Scientist: The target is 5-formyltetrahydrofolate cyclo-ligase from Clupeocephala: MAALRAAKQALRREIKARVAAVSDQEKLRQSRVVSQKLFRHPKYLSSQRVAVFLNMHDEVRTDDILQDIFKRGKVCFIPRYFPRSSRMDMLRLKDTEEDSYREEALTSGGLDLILMPGLGFDKKGNRLGRGKGFYDTYLERCRTHPKGKPHTITLAFKEQLCAEVPVGEHDILIDEVLYEDEE

The starting minibinder is: MEVIFPAGDMELEIDEKGKIYLEADSEEEIKDAKRILEQLVFLGVLSEESNEVIVYKDGKKEKLKLKDFLSR

Here is the predicted structure of the unmutated complex.
């Protein structure tokens, strides 16, 4: 409905402004805090096949996470987005140059864990994305894989936490949000 | 690898030969593209010295080395 879209857009503008006010140094500091929380997280420790995003400038940095995935010998996947659609795939990233392609997670062993970005989140697990539906659509596809839906963790700056994210019937709940909490 | 990173109206594509195509409408989208490409260089997927970027912005096409794109 038009009211839901308007509410989402207003919130996107507000959150973008909050994040833009955060210095690059502070974004880096929070990114490191979030990464350390992830490295101790039981689901991360037990997961072998992990999808992780390549961060935009206003998202939690994933550089340390990518390094840790390879260090621990986990299998790493990154998003491949398709233009003018909600479709994306998760493509294997190797730390060697040989097989530079094309293993897609859902045509192989599936995923244990997806690390997700977003613009805004609430403590109920609602996520406000950039409006293209990539992750919502992808998670629905995961349901048909024998491994089922992976665990979902969103990585966030504390400035991205909202009291309530407006949602419609097609919006997917995430399992957890990792951010630097006050306590 | 063939990858597209849409953010707003930005499109970033890397073809199978490693040539990089960027369509961006704003300096914000350029900043996002730089961040993504920096990560791919860090991971060894791209090389600053050998990969090239074709940037489409404001109706203009500009071709430059990835090193030069990231440094400006």
């Amino acid at each position: 409905m038009a009211a839901l879209r308007a509410a989402k857009q207003a919130l996107r503008r507000e959150i973008k402004a909050r994040v833009a006010a955060v210095s690059d140094q502070e974004k880096l500091r929070q990114s490191r805090v979030v990464s350390q929380k992830l490295f101790r997280h039981p689901k991360y420790l037990s997961s072998q096949r992990v999808a992780v995003f390549l961060n935009m400038h206003d998202e939690v940095r994933t550089d340390d996470i990518l390094q840790d995935i390879f260090k621990r010998g986990k299998v790493c996947f990154i998003p491949r987005y398709f233009p003018r659609s909600s479709r994306m795939d998760m493509l294997r990233l190797k730390d060697t140059e040989e097989d530079s392609y094309r293993e897609e997670a859902l045509t192989s062993g599936g995923l244990d864990l997806i690390l997700m970005p977003g613009l805004g989140f609430d403590k109920k697990g609602n996520r406000l994305g950039r409006g293209k539906g990539f992750y919502d659509t992808y998670l629905e596809r995961c349901r048909t894989h024998p491994k089922g839906k992976p665990h979902t963790i969103t990585l966030a700056f504390k400035e991205q936490l909202c009291a309530e994210v407006p949602v419609g019937e097609h919006d997917i709940l995430i399992d957890e949000v990792l951010y630097e909490d006050e306590e | 690898m063939e990858v597209i990173f849409p953010a707003g109206d930005m499109e970033l594509e890397i073809d199978e030969k490693g040539k990089i195509y960027l369509e961006a409408d704003s300096e914000e989208e350029i900043k996002d593209a730089k961040r993504i490409l920096e990560q791919l260089v860090f991971l060894g997927v791209l090389s600053e010295e050998s990969n090239e970027v074709i940037v489409y912005k404001d109706g203009k096409k500009e071709k430059l080395k990835l090193k030069d794109f990231l440094s400006r």

Colleague: Every structure and binding effect discussed here is a computational prediction, not a measurement.

Scientist: The first step is D32->P. In the binder's first helix, D32 rests against target M56 and H57 and hydrogen-bonds to the backbone and side chain of H57, close to the like-charged target D58. Is proline an improvement?

Colleague: No, a large predicted regression, so the starting design remains the running best. The variant has no reliable placement on the target. Proline cannot make those hydrogen bonds and probably distorts the helix too.

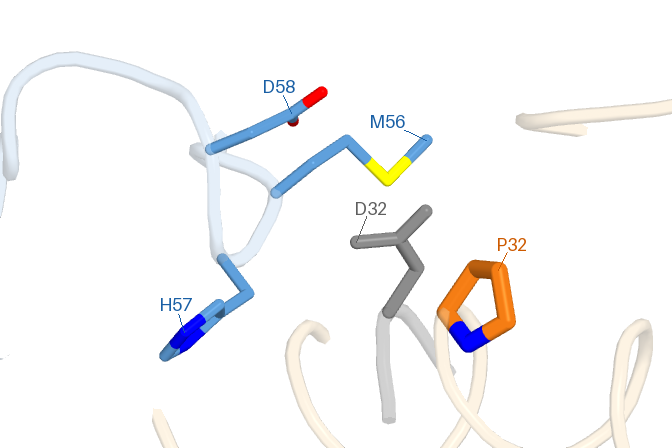
Binder D32->P near target M56, H57 and D58, with the old side chain gray, the new one orange and target residues blue. Throughout, dashed lines are the polar contacts of just the one model drawn; a bond that most other predictions lack is treated as absent in the text.

Scientist: Binder F42, further along that helix, touches target Q67. Is F42->M harmful or helpful to the complex?

Colleague: Helpful, by the prediction, and it becomes the running best. M42 reaches target D63 and L66 as well as Q67, and binder Q39 gains a hydrogen bond to D63. A flexible chain may follow this target helix better than a rigid ring.

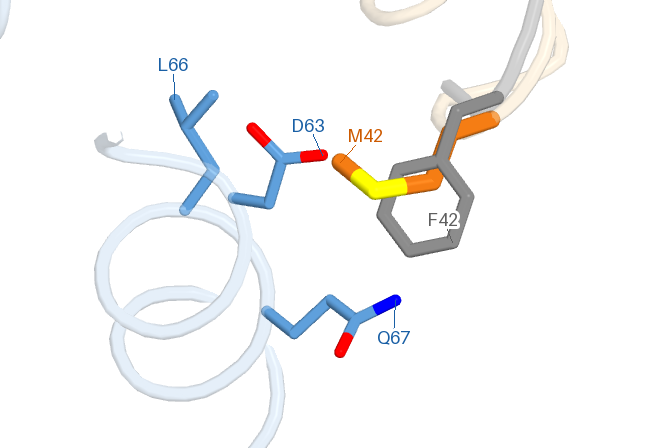
Binder F42->M beside target D63, L66 and Q67.

Scientist: Binder A7 sits in a loop against target M56. Could A7->P boost affinity?

Colleague: No, predicted binding stays level, and alanine stays. P7 only grazes M56, binder I36 loses touch with it, and binder E2 loses a backbone hydrogen bond to target R80. Loop stiffening might offset those losses.

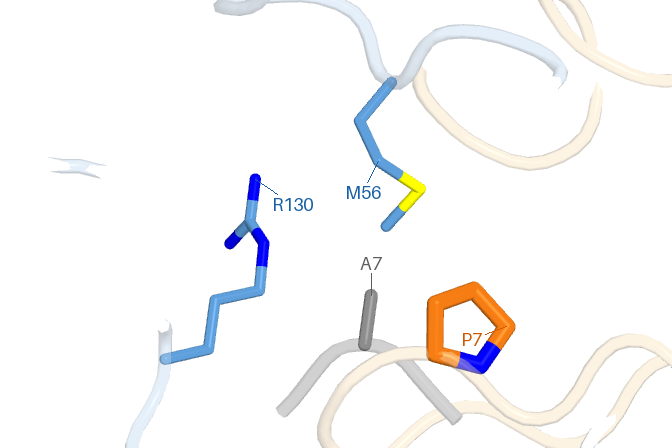
Binder A7->P with target M56 and R130.

Scientist: Next come E11->Q, D32->L, Q39->D and V45->I together. Binder E11 forms a salt bridge with target R84, D32 bonds to target H57, Q39 hydrogen-bonds to target N55, T62 and D63, and V45 brushes target L93. Does the set weaken or strengthen the grip?

Colleague: It greatly weakens the modelled grip and is dropped. No dependable bound arrangement emerges. Leucine cannot bond to H57, and D39 would put a negative charge beside target D63, but no single mutation can be blamed.

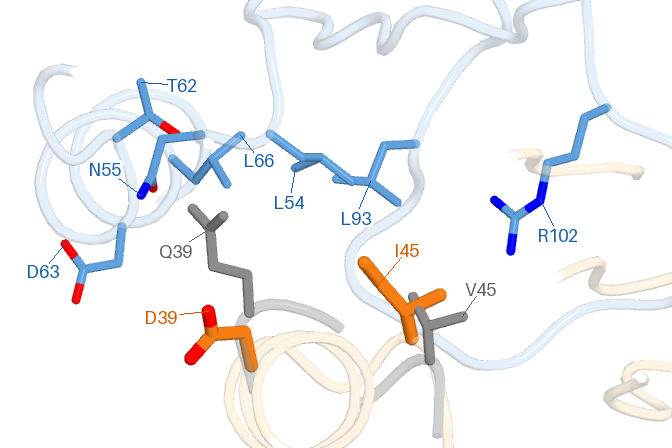
Binder Q39->D and V45->I among target residues including N55, T62, D63 and L93.

Scientist: Binder R35, in the first helix, lies against target N55 and M56 and forms a salt bridge with target D63, though near the positive target R61. What is the verdict on R35->Q?

Colleague: Unfavourable; predicted binding goes down, so arginine stays. Q35 keeps only the N55 contact. The salt bridge and M56 packing apparently outweigh any repulsion from R61.

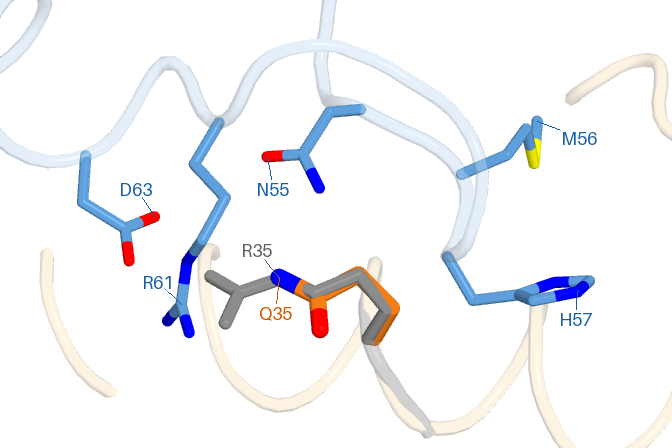
Binder R35->Q near target N55, M56, R61 and D63.

Scientist: Binder V3, in the first strand, skims target P79 and R80. In what direction, if any, would V3->L move binding?

Colleague: Upward in the prediction, making this the running best. L3 settles against R80, and binder M1 picks up target L91. Leucine's extra reach may help seat the strand.

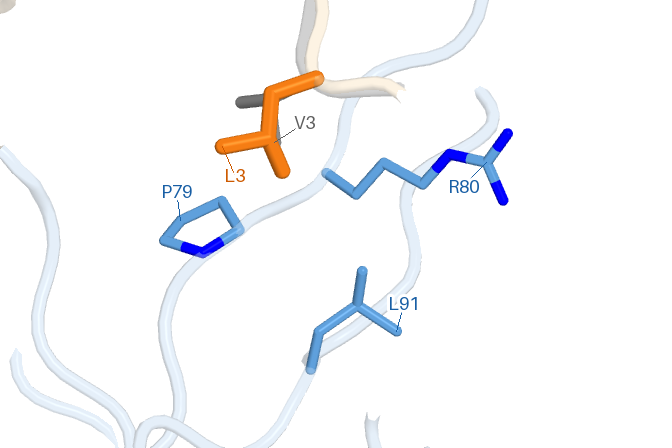
Binder V3->L with target P79, R80 and L91.

Scientist: On that background, binder A7 still touches target M56. Does A7->P now represent an improvement?

Colleague: No; computed binding is neither better nor worse, and it is not kept. P7 meets target M56, Y81 and F134, but the new binder M1 and L3 contacts disappear, as does that of binder I36 with M56. Gains and losses may cancel.

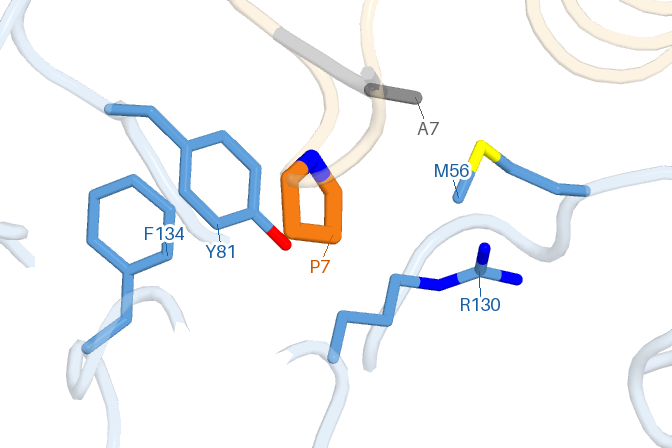
Binder A7->P near target M56, Y81 and F134, with the old binder laid onto the new pose.

Scientist: Binder I54, in the fourth strand, has no lasting contact with the target. Is I54->V harmful or helpful?

Colleague: Neither; it is predicted to be roughly neutral, and the running best stands. Valine does not engage the target either, which probably explains why trimming a carbon matters little.

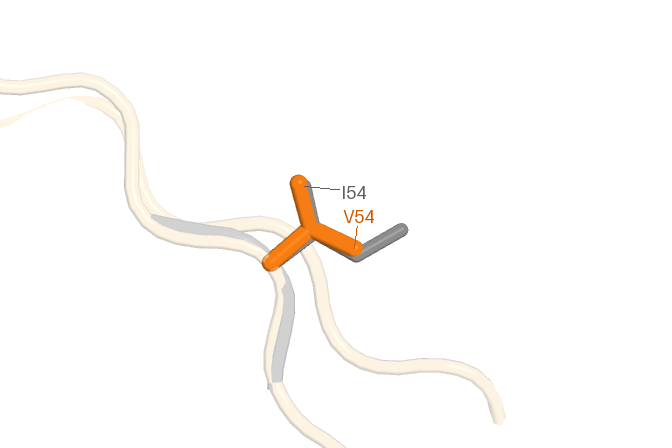
Binder I54->V, with no target residue close enough to draw.

Scientist: The next step combines P6->L, A7->P, E11->Y and S50->N. Binder P6 lies against target Y81 and F134, A7 meets target M56, E11 now just grazes target P83, and S50 is off the interface. Could these boost affinity?

Colleague: Yes, they are expected to boost binding, and all enter the running best. L6 contacts Y81 and P83, P7 contacts M56, and neither Y11 nor N50 holds onto the target. Binder G8 gains a backbone hydrogen bond to target K132, while binder L3 and I4 lose their packing with target R80 and P83, respectively. A reshaped loop is a plausible cause, but the credit belongs to the set.

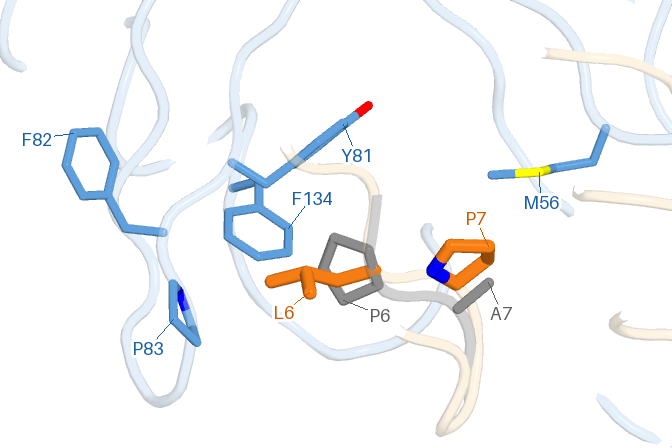
Binder P6->L and A7->P beside target M56, Y81, P83 and F134.

Scientist: Binder R72 ends the chain and has no regular target partner. Does R72->Q weaken or strengthen the grip?

Colleague: Neither, the modelled grip is essentially unchanged, so R72 remains. Glutamine finds no partner either, suggesting this charge contributes little.

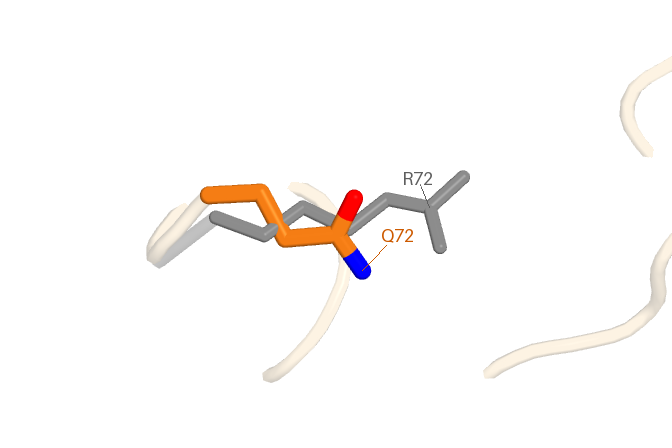
Binder R72->Q, with no target residue within drawing range.

Scientist: What verdict would you give K61->R? Binder K61 sits in the fifth strand, off the interface.

Colleague: Neutral; predicted binding is flat, and lysine stays. Arginine keeps the positive charge and also stays clear of the target, so presumably little changes.

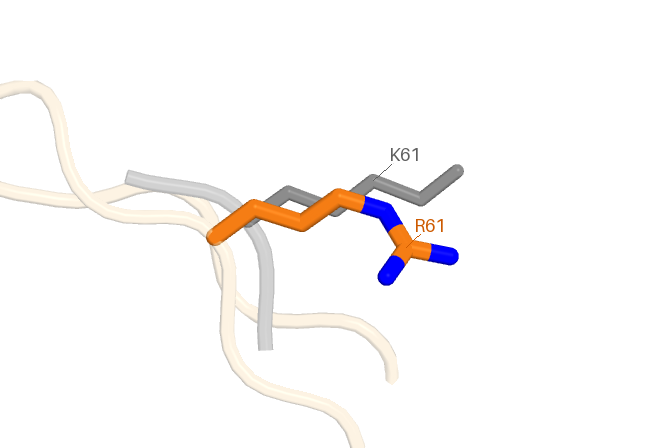
Binder K61->R, with no target residue near enough to show.

Scientist: Now take E2->R, G8->L, L40->R and L43->M. Binder E2 has a salt bridge and backbone hydrogen bond with target R80, and G8 bonds to target K132. In the helix, L40 touches target L54, and L43 nestles among target L66, F70 and L93. Which way, if any, would binding move?

Colleague: Sharply downward in the prediction, and the set is discarded. There is no trustworthy pose to inspect. R2 could repel R80, R40 would bring charge to a hydrophobic patch, and the loop may need glycine's flexibility, but these effects and that of M43 cannot be separated.

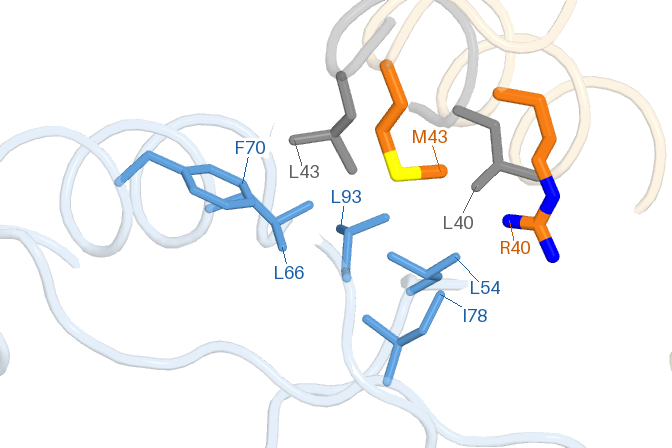
Binder L43->M and L40->R among target L54, L66, F70, I78 and L93.

Scientist: Another set is E2->F, L3->E, D32->E and M42->Q. Binder E2 pairs with target R80, L3 now rests on target I78, D32 bonds to target H57, and M42 spans target D63, L66 and Q67. Is this variant an improvement?

Colleague: No, a severe predicted regression, leaving the running best in place. The binder cannot be positioned with confidence. Losing a salt bridge, making hydrophobic contacts polar and lengthening the acid at position 32 could each contribute.

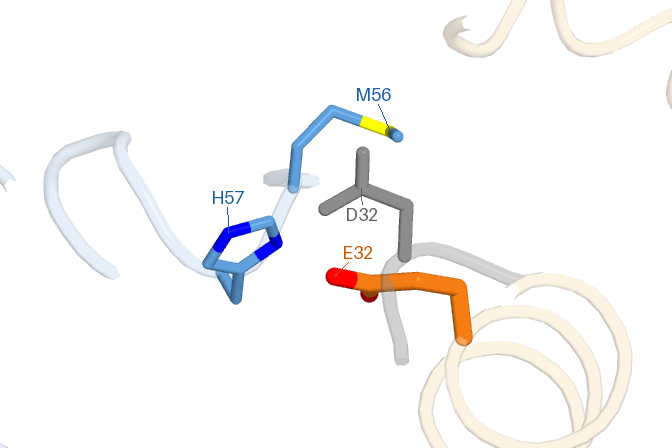
Binder D32->E beside target M56 and H57.

Scientist: What about D32->T alone? Binder D32 still touches target M56 and hydrogen-bonds to target H57. Is threonine harmful or helpful?

Colleague: Very harmful, as computed, so aspartate stays. T32 retains the M56 contact but loses the bonds to H57. Binder R35 gains a hydrogen bond to target N55, yet it and binder I36 come off M56, and binder Q39 stops packing against target D63. This suggests that the aspartate's bonds anchor the helix, despite the nearby negative charge of target D58.

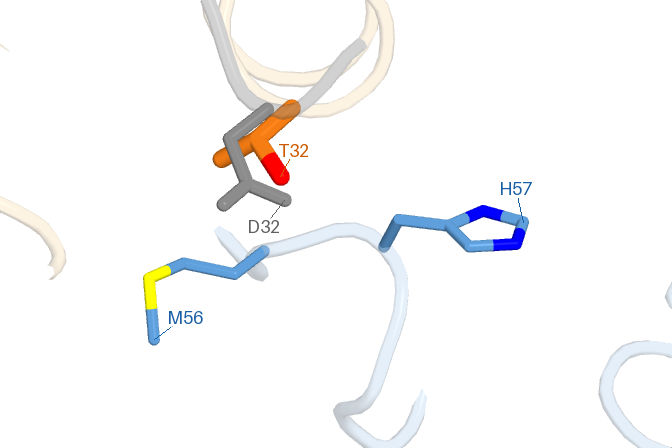
Binder D32->T with target M56 and H57.

Scientist: Consider P7->A, E29->D, M42->L and N50->S. Binder P7 touches target M56, M42 covers target D63, L66 and Q67, and E29 and N50 have no persistent partners. Could these mutations boost affinity?

Colleague: No, binding is expected to stay level, and none is carried forward. A7 keeps M56, and L42 keeps D63 and Q67 but misses L66. Binder I4 gains packing with target Y81, while binder G8 loses its bond to target K132. Unless effects cancel, P7 and N50 seem dispensable, and leucine seems acceptable at 42.

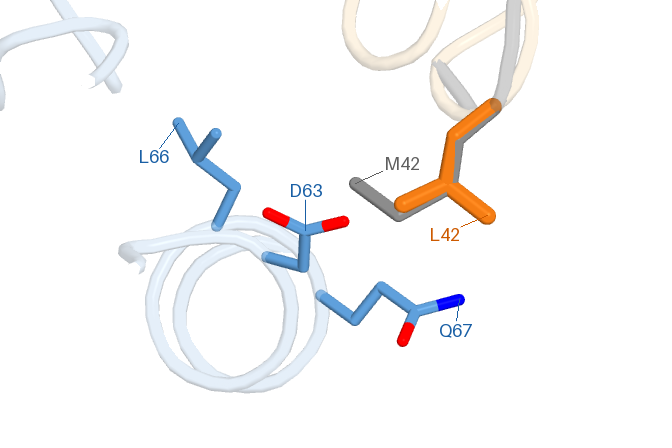
Binder M42->L beside target D63, L66 and Q67.

Scientist: Binder M10, in a loop, currently makes no consistent target contact. Does M10->F weaken or strengthen the grip?

Colleague: Neither, the predicted grip is about the same, and methionine stays. F10 reaches target M56 and binder P7 gains target Y81, but binder I36 loses M56. The ring may simply trade one contact for another.

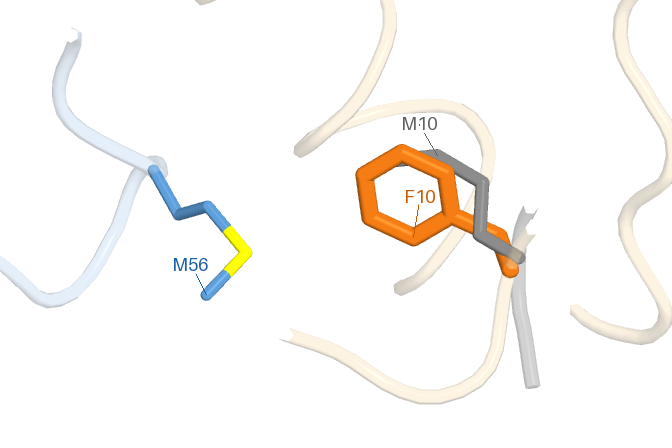
Binder M10->F next to target M56.

Scientist: Binder V53 lies in the fourth strand, outside the interface. What is your verdict on V53->I?

Colleague: Neutral; computed binding is flat, so valine remains. I53 stays outside too. Binder E28 loses its hydrogen bond to target H57 and sits near the like-charged target D58, which suggests that bond is not critical.

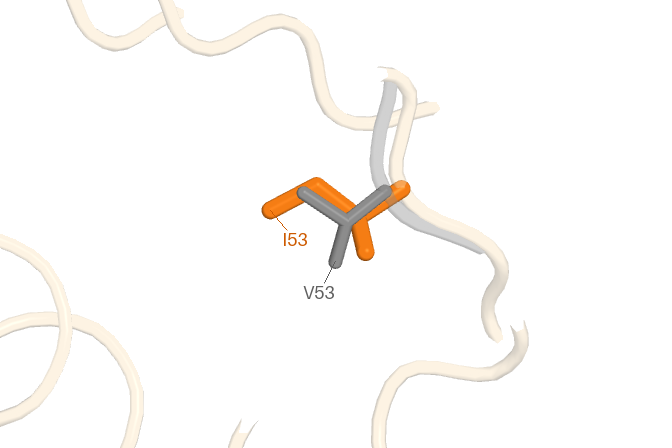
Binder V53->I, with no target residue close enough to appear.

Scientist: Binder I54 still lacks a stable target contact. In what direction, if any, would I54->V move binding on this background?

Colleague: No direction; predicted binding stays put, and isoleucine is retained. Valine again finds no partner, so either branched side chain seems to serve.

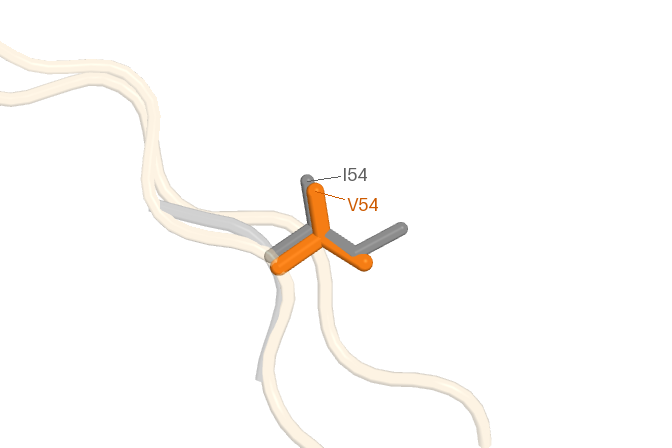
Binder I54->V, with no target residue in drawing range.

Scientist: Which design is best overall?

Colleague: The one carrying V3->L, P6->L, A7->P, E11->Y, F42->M and S50->N. It is predicted to bind far better than the start, with a confidently modelled interface. Its sequence is: MELIFLPGDMYLEIDEKGKIYLEADSEEEIKDAKRILEQLVMLGVLSEENNEVIVYKDGKKEKLKLKDFLSR

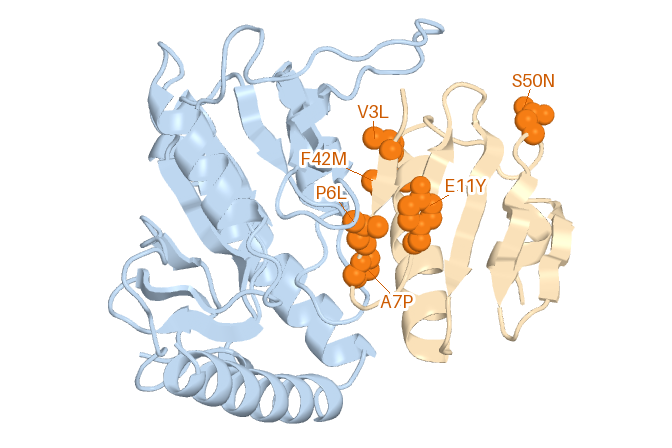
The whole final complex, with the target pale blue, the binder pale orange and side chains that differ from the start as orange spheres.

Scientist: What does this target want from a binder?

Colleague: The predictions favor a helix with well-placed polar side chains: aspartate at binder 32 for target H57, arginine at 35 for target D63, and glutamine at 39 for target N55, T62 and D63. Single mutations support the first two, while Q39 is inferred mainly from its contacts. Hydrophobic residues flank them, with binder I36 and L40 on target L54, and binder L43 among target L66, F70 and L93. At binder 42, methionine is favored over phenylalanine, and leucine may also serve.

They also favor an N-terminal strand and loop running along the target, with binder E2 pairing with target R80, leucine at binder 3, the backbone of binder I4 bonding to target Y81, and binder F5 and L6 against that tyrosine.

They disfavor proline or threonine at binder 32 and glutamine at 35. Combined mutations also caution, less directly, against losing the acid at 2, adding one at 3 or 39, or placing a charge at 40. Mild substitutions away from the interface bring no predicted gain.